Mutations in a nanobody modelled against a bacterial heavy-metal-associated domain-containing protein

Target sequence, which may be one domain of the protein: MNPLHTTALQVEGMTCGSCVRHVENALRALPGVHSVDVRLRERTALVRHELPSAPAEALLAALAAEGYPASLEPGS

Starting nanobody (VHH) sequence: EVQLVESGGGLVKPGGSLRLSCAASGFTISTRLMAWFRQAPGKEREFVSAITRDGLAFYARSVKGRFTISRDNAKNSLYLQMNSLRAEDTAVYYCAADRDTYYPSMTEEDFYWGQGTLVTVSS

In silico complex, binder last:
Amino acid sequence: MNPLHTTALQVEGMTCGSCVRHVENALRALPGVHSVDVRLRERTALVRHELPSAPAEALLAALAAEGYPASLEPGS
Amino acid sequence: EVQLVESGGGLVKPGGSLRLSCAASGFTISTRLMAWFRQAPGKEREFVSAITRDGLAFYARSVKGRFTISRDNAKNSLYLQMNSLRAEDTAVYYCAADRDTYYPSMTEEDFYWGQGTLVTVSS
Repeated sequence: MNPLHTTALQVEGMTCGSCVRHVENALRALPGVHSVDVRLRERTALVRHELPSAPAEALLAALAAEGYPASLEPGS
Repeated sequence: EVQLVESGGGLVKPGGSLRLSCAASGFTISTRLMAWFRQAPGKEREFVSAITRDGLAFYARSVKGRFTISRDNAKNSLYLQMNSLRAEDTAVYYCAADRDTYYPSMTEEDFYWGQGTLVTVSS
């Protein structure tokens, strides 16, 4: 059983409701991602995911591929 | 000191291929998230491809299926194989390395950047 990790991402370029869906879909497409909570006002995504299947840099690269540069929030 | 030097750019006809290389010094590329970006005239720099430390590759939708990112750890070099090139692929291509091995980021200020290599796709 792989432990679940919670990672908070600061996501650039989320300015509208359709951006929320795009970000959510990009992250959910990765194997090992269990849930995604995207908060447009805060420009954040909270991701519950398995390690090592869905490492943090894969989350970031998946978002960058869709045009949403992101970084880890401190403390993640 | 950290350096990234791109090469392999040039003029190519639509449908053609080019292979870009990026020689890294001052760090070991296998310890970093590595990426290619590009900037066309009058446009913002945009993501092209990335490869994670574990070897997972990601591609912008506009290049997926045509471009392949890879690395050679023994040569400390990153590559971008570009096939089926189109006029829209004309840009300066930049090699990029994430500055931080523990807090990865895909934001522009968190990368070391090369100087770029020009790719022109034209009849």

The site comprises a target helix spanning E57 to E66, a strand from A70 to L72, and nearby loops. On the helix, binder F58 in CDR2 covers target A58, A61 and A62 and reaches loop residue L30, while binder framework residue F47 rests on target A64 and A65. Salt bridges flank this nonpolar patch, joining binder R53 to target E57 and binder R61 to target E66. The binder's CDR3 follows the strand from Y103 to T107.

Numbering is sequential along each chain, without an antibody scheme. All mutations are in the binder, and target residues are marked as such. Every complex here is a computed model, and every binding outcome is a prediction drawn from those models rather than a measurement. The baseline is the best design so far, initially the starting nanobody.

1. L56→F/F58→L/M106→K changes a leucine grazing target A58, the ring covering the helix, and a methionine that lies against target L60 and A64 and shares a backbone hydrogen bond with target A70. The design is expected to be a much weaker binder. It cannot be placed reliably on the target, perhaps because two central nonpolar contacts are disturbed together.

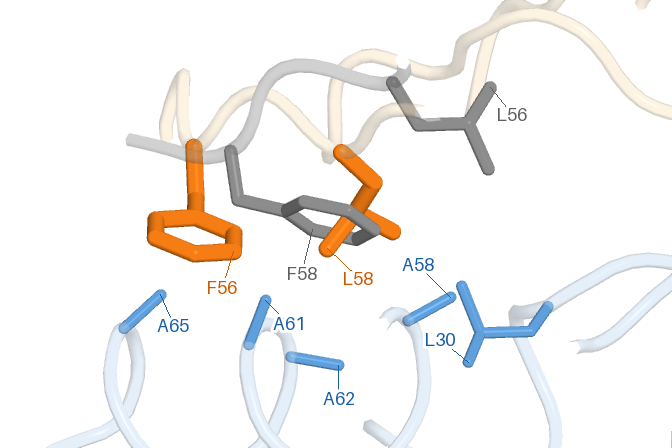
F58→L and L56→F near target L30, A58, A61 and A62, with old side chains gray, new ones orange and target residues blue. The close-ups each come from a single predicted structure, whose polar contacts are dashed; the discussion ignores those that don't recur across predictions.

2. In F58→H/Y103→H/T107→N, the old F58 covers the helix alanines, Y103 touches target L72, and T107 meets target E12, P69 and A70. The modelled interaction gets far weaker. No dependable arrangement emerges; more polar side chains may suit this largely nonpolar surface poorly.

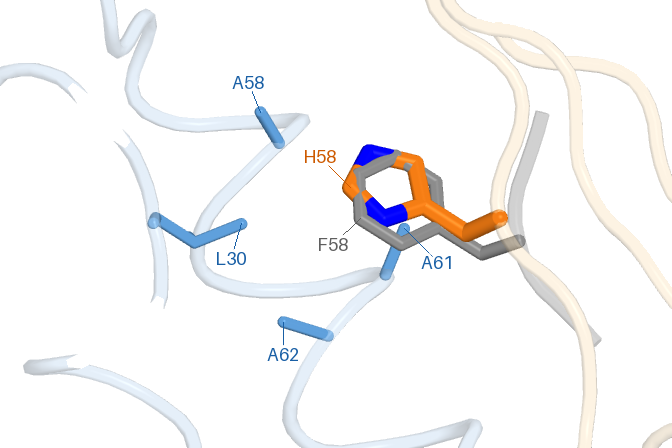
F58→H beside target L30, A58, A61 and A62.

3. A50→G/R53→Y/Y102→R replaces the arginine paired with target E57, along with A50 and Y102, which brush target A61 and L72, respectively. This design is far inferior by the score. Its position on the target is uncertain, although tyrosine's inability to form the salt bridge may contribute.

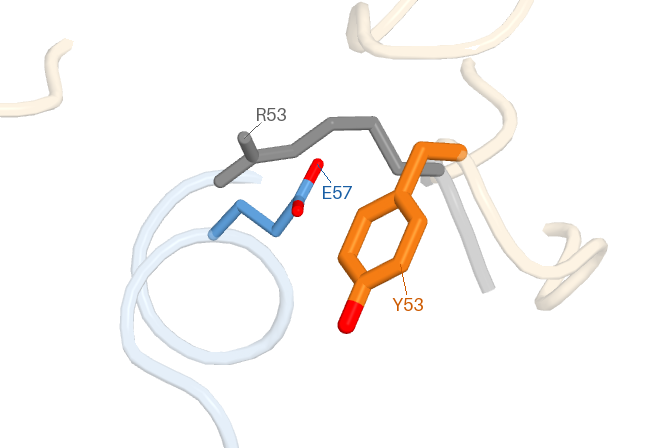
R53→Y near target E57, with the variant laid onto the baseline's pose.

4. D98→L alters a CDR3 aspartate that has no persistent target contact. The design is predicted to bind more tightly and becomes the baseline. L98 makes no lasting contact either, but P104 gains a backbone hydrogen bond with target L72 and Y103 reaches target E73. Meanwhile, P104 loses its packing with target E57, and T107 with target P69. The benefit seems indirect: exchanging a charge for a nonpolar group may help the loop settle along the strand.

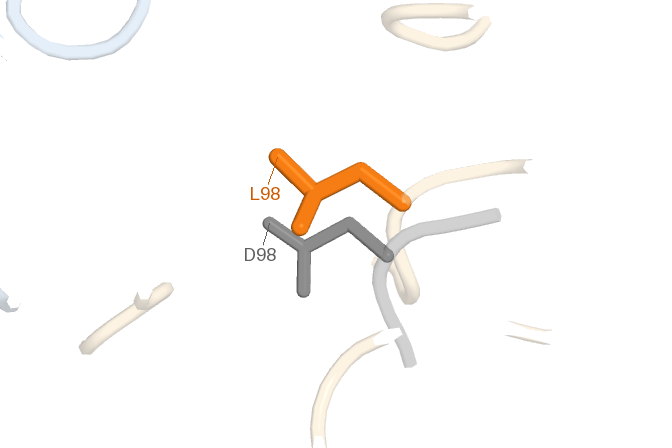
D98→L, with no target residue close enough to be drawn.

5. F58→H/Y103→H/T107→N recurs, now alongside L98. Here F58 covers the same patch, Y103 lies against target E73 and P74, and T107 skims target E12 and P69. Binding is predicted to be much weaker. H58 keeps the helix alanines but loses target L30, while H103 and N107 make only glancing contacts. The smaller, more polar histidine rings probably cover these surfaces less well.

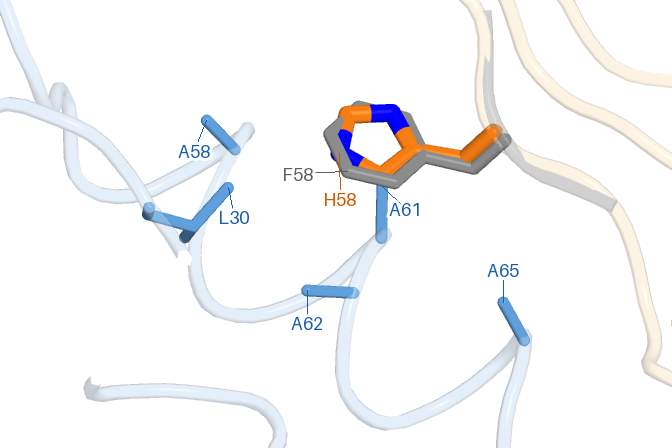
F58→H with target L30, A58, A61, A62 and A65.

6. T52→V/G55→Y/T101→I changes T52, which rests on target E57 and A58, and two loop residues without stable contacts. The modelled interaction gets stronger, and all three mutations join the baseline. V52 keeps the threonine's partners, Y55 grazes target P52, and I101 stays off the target. R53 trades its salt bridge for contact with target P55, Y103 adds target L72, and M106 adds target P69, though P104 loses target L60. Valine offers threonine's shape without the hydroxyl, which may suit the helix, but no single mutation can be credited.

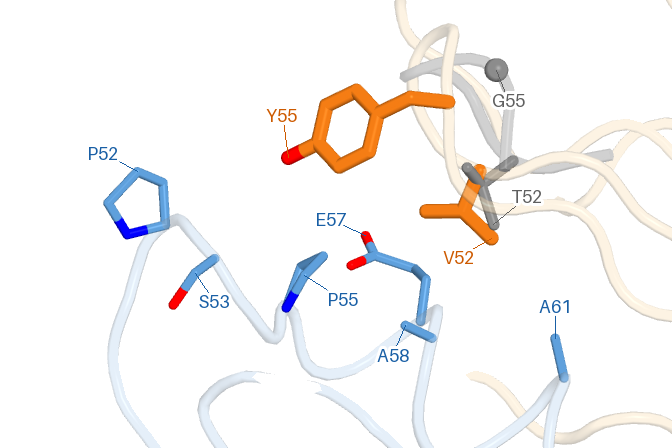
T52→V and G55→Y near target P52, P55, E57 and A58.

7. Y102→T/Y103→N/P104→F alters consecutive CDR3 residues. Y102 brushes target L72, Y103 spans target L72, E73 and P74, and P104 holds target L72 through packing and a backbone hydrogen bond. The design is inferior by the score. F104 keeps both interactions and adds target E57 and L60, but T102 loses contact and N103 touches only lightly. Losing the tyrosine rings may outweigh whatever the phenylalanine supplies.

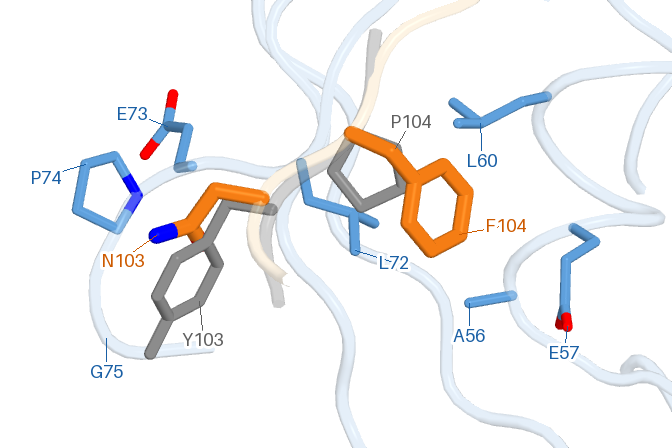
P104→F and Y103→N with target E57, L60, L72, E73 and P74.

8. P104→F alone replaces the proline lying against target L72. The design is predicted to bind far more weakly. F104 retains the backbone hydrogen bond but lacks the packing seen in design 7. Y103 also loses target L72 and E73, and L56 loses target P55. With these neighbours, the larger ring apparently unsettles the interface without finding a seat of its own.

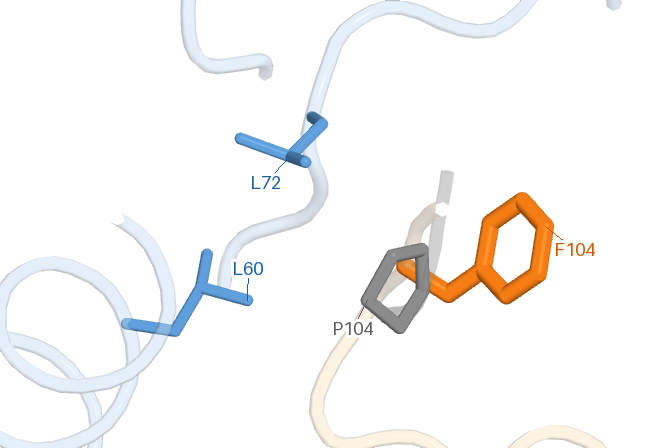
P104→F beside target L60 and L72.

9. R53→V/F58→I/Y103→L puts aliphatic side chains where R53 meets target P55, F58 covers the helix, and Y103 spans target L72 to P74. A much weaker binder is expected. L103 preserves the tyrosine's contacts, but V53 only grazes target P55 and I58 misses target L30. M106 also loses its backbone bond to target A70. Shorter reach in CDR2 and a shifted CDR3 could both contribute.

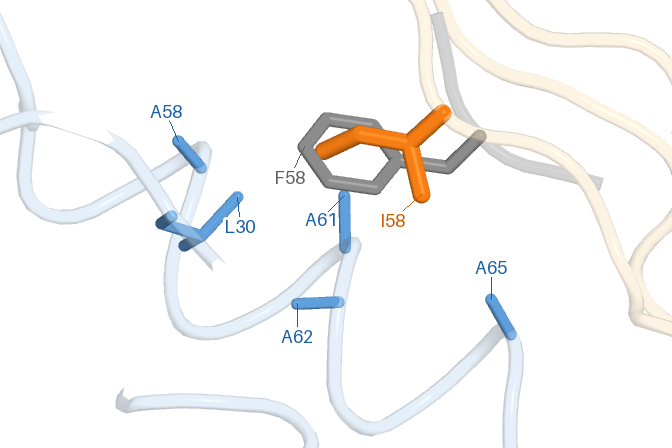
F58→I near target L30, A58, A61 and A62.

10. Y103→D/P104→A/T107→I replaces two residues resting on target L72 and a threonine that skims target E12. The modelled interaction gets weaker. D103 merely brushes target P74, A104 keeps only the backbone bond, and I107 has no lasting partner. Reduced cover over target L72 is a likely cause, possibly compounded by an acid near target E73.

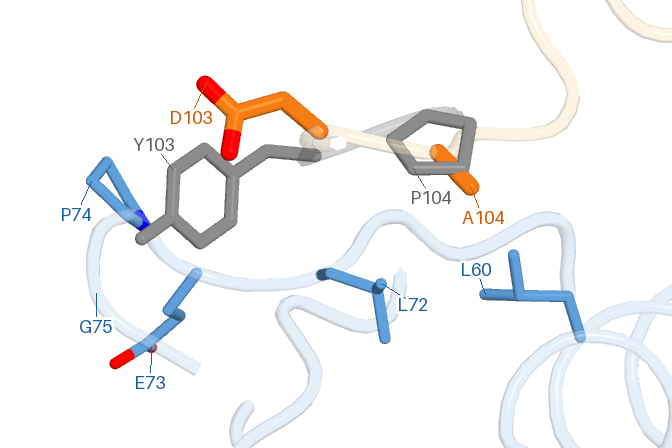
P104→A and Y103→D with target L60, L72, E73 and P74.

11. In V52→H/Y55→L/P104→L, the old valine contacts target E57 and A58, the tyrosine grazes target P52, and the proline sits on target L72. By the score, the design is far inferior. H52 meets target P55 and hydrogen-bonds to target E57, while L55 makes no stable contact. L104 keeps its backbone bond but leans on target E57. R53 and L56 both lose target P55, suggesting that the new hydrogen bond does not repay the disrupted packing.

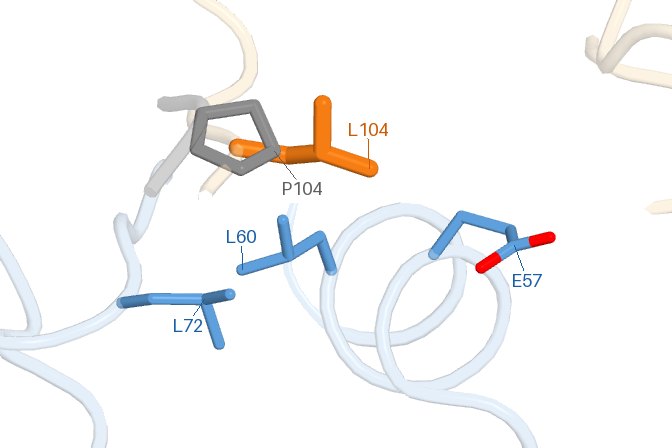
P104→L near target E57, L60 and L72.

12. L98→R/P104→V/M106→Y changes a leucine just touching target E57, the proline on target L72, and the methionine against target L60, A64 and P69. The design is expected to be a far weaker binder. The model settles on no trustworthy placement, so the added charge at 98 and the bulky ring at 106 are only possible explanations.

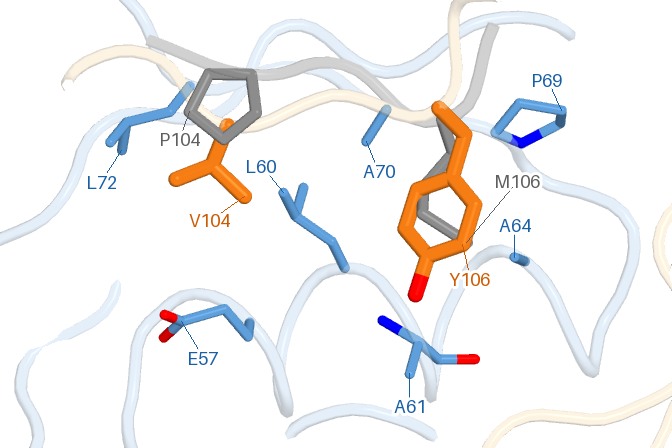
M106→Y and P104→V with target L60, A64, P69, A70 and L72.

13. I29→L/V52→T/Y103→T changes a CDR1 residue without stable contacts, the valine on target E57 and A58, and the tyrosine along target L72 to P74. The modelled interaction gets much weaker. L29 remains off the target, T52 keeps only target A58, and T103 keeps only target L72. R53 and L56 also lose target P55. Threonine is probably too short to replace the tyrosine, and looser CDR2 packing may add to the cost.

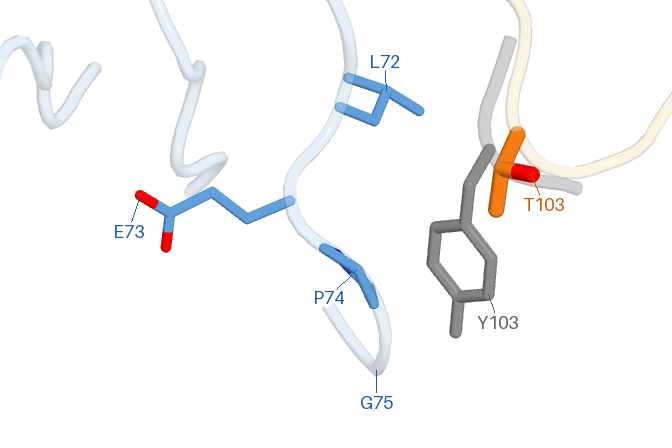
Y103→T beside target L72, E73, P74 and G75.

14. L56→Y/F58→P/S105→D replaces the leucine on target P55, the ring over the helix, and the serine against target S71. The design is predicted to bind much more weakly. P58 touches only target A61, while Y56 takes over target L30, A58 and A62. D105 keeps target S71, and R53 regains its salt bridge. Covering the patch from another position seems insufficient here, and proline may distort the CDR2 backbone.

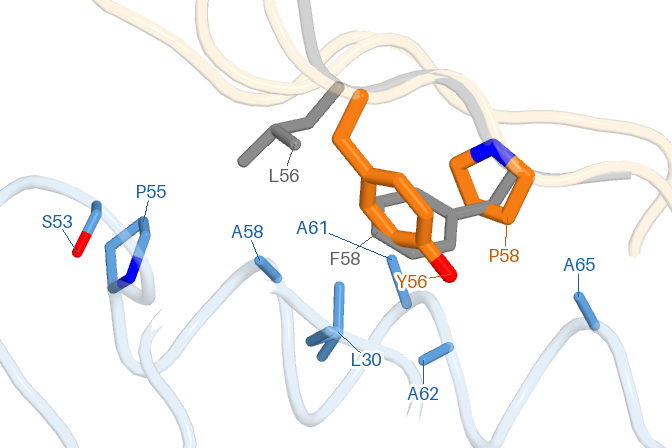
F58→P and L56→Y near target L30, P55, A58, A61 and A62.

15. A50→R/L56→I/Y59→N affects the leucine on target P55, plus A50 and Y59, which lightly touch target A61 and A65, respectively. The result is far inferior by the score. No reliable complex is obtained, but a long, charged arginine may not fit where alanine faces the helix.

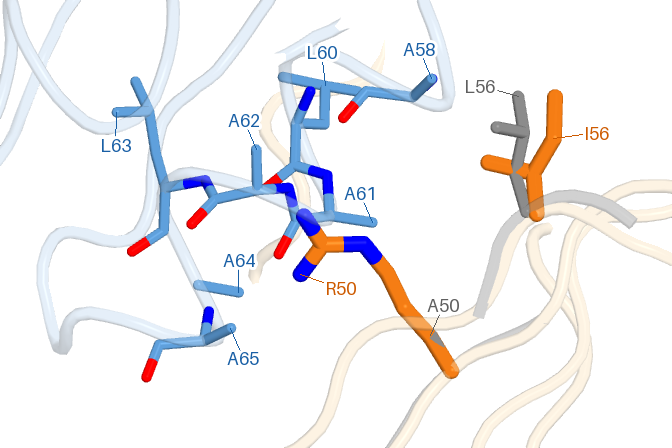
L56→I and A50→R laid onto the baseline's pose, near target A58, A61, A64 and A65.

16. In Y59→W/Y103→T/M106→L, the old Y59 grazes target A65, Y103 spans target L72 to P74, and M106 bridges helix and strand. A far weaker binder is expected. W59 adds no contact, and T103 only skims target L60 and L72. L106 meets target L60 and A61 but lacks the backbone bond to target A70. CDR3 probably loses much of its hold on the strand.

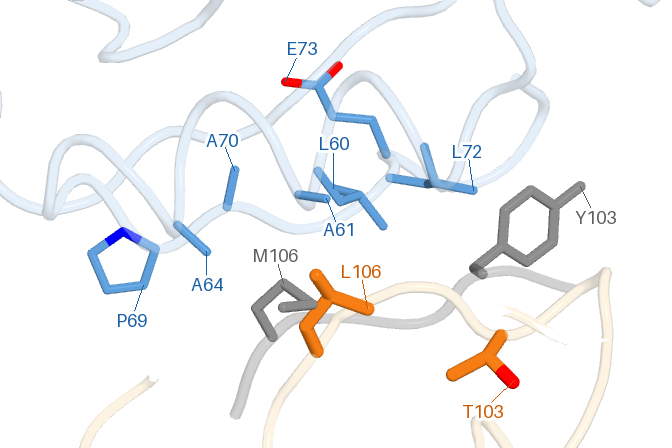
M106→L and Y103→T with target L60, A61, A64, A70 and L72.

17. M106→I alone changes the residue that contacts target L60, A64 and P69 and bonds to the backbone of target A70. The modelled interaction gets far weaker. I106 retains all of these except target P69, so the contacts hardly explain the size of the effect. Flexible, unbranched methionine may fit between helix and strand better than a branched side chain.

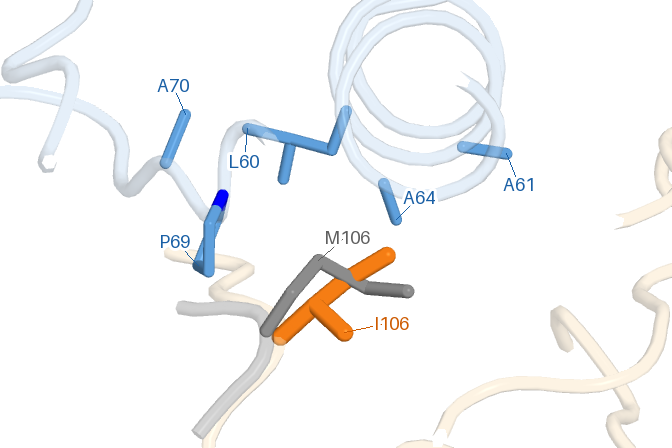
M106→I among target L60, A61, A64, P69 and A70.

18. L98→K puts a positive charge where leucine brushes target E57. The design is predicted to bind more weakly. K98 grazes target E57 and L60 without forming a salt bridge, while V52, L56 and Y103 each lose some packing. Together with design 4, this suggests that a nonpolar residue here supports the interface better than either charge.

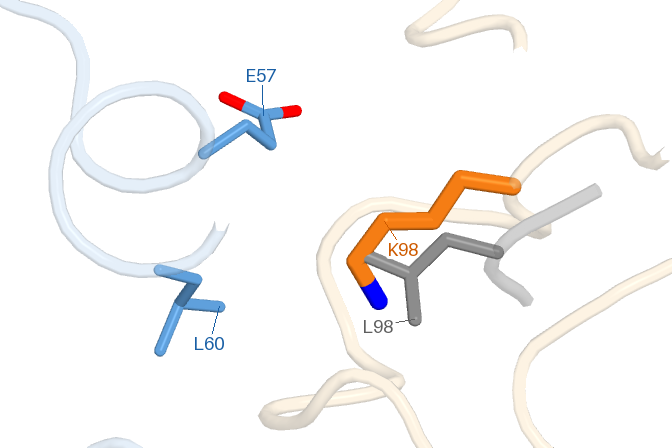
L98→K near target E57 and L60.

19. L56→G/A57→E/P104→F changes the leucine on target P55, an alanine without stable contacts, and the proline on target L72. The design is expected to be a stronger binder and becomes the baseline. Binder G56 and E57 make no lasting contacts, but F104 lies against target L60 and L72 and keeps the backbone bond. Y55 now reaches target L30 and hydrogen-bonds to the backbone of target P31. R53 recovers its salt bridge with target E57, although M106 loses target P69. Since P104→F alone is unfavourable, the CDR2 mutations appear to make the difference, perhaps because glycine lets Y55 reposition.

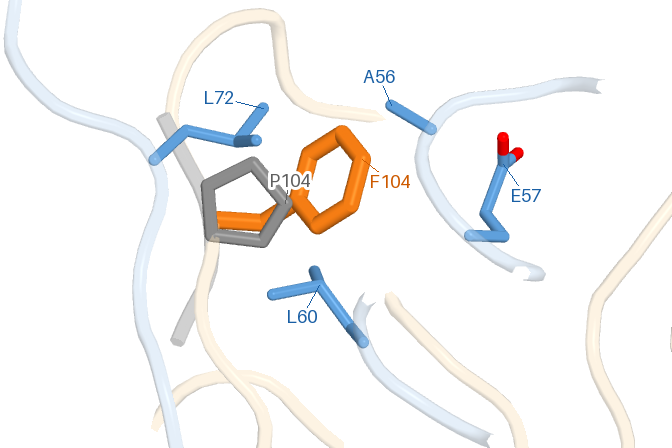
P104→F with target A56, E57, L60 and L72.

Design 19 is the best overall, carrying T52→V/G55→Y/L56→G/A57→E/D98→L/T101→I/P104→F. It is predicted to bind far more tightly than the starting nanobody, and its interface is modelled with confidence.

Final sequence: EVQLVESGGGLVKPGGSLRLSCAASGFTISTRLMAWFRQAPGKEREFVSAIVRDYGEFYARSVKGRFTISRDNAKNSLYLQMNSLRAEDTAVYYCAALRDIYYFSMTEEDFYWGQGTLVTVSS

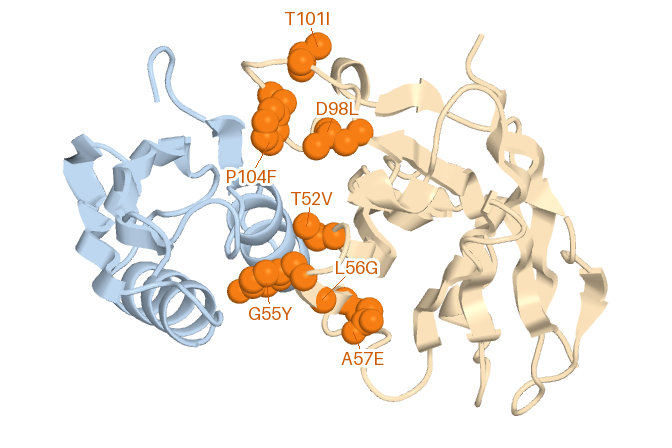
The whole final complex, with the target pale blue, the binder pale orange, and side chains that differ from the start as orange spheres.

Against this target, the predictions favor broad nonpolar cover of the alanine-rich helix, whose small side chains leave room for the rings of binder F47 and F58. Every replacement of F58 fares poorly, though always alongside other mutations. At the edges, the preferred design pairs binder R53 and R61 with target E57 and E66. It also sets V52 on the helix and spreads Y55, next to a glycine, across target L30, P31 and S53 to P55.

In CDR3, the predictions favor leucine at 98, methionine at 106 against target L60, and a backbone hydrogen bond from position 104 to target L72. They also favor keeping Y103, although it is never changed alone and is not among the main final contacts. Phenylalanine at 104 can cover target L60 and L72, but its value depends on the surrounding loops. The changes to avoid, by these models, are a charge at 98, branching at 106, smaller or more polar residues at 58 and 103, and new contacts that come at the expense of existing packing.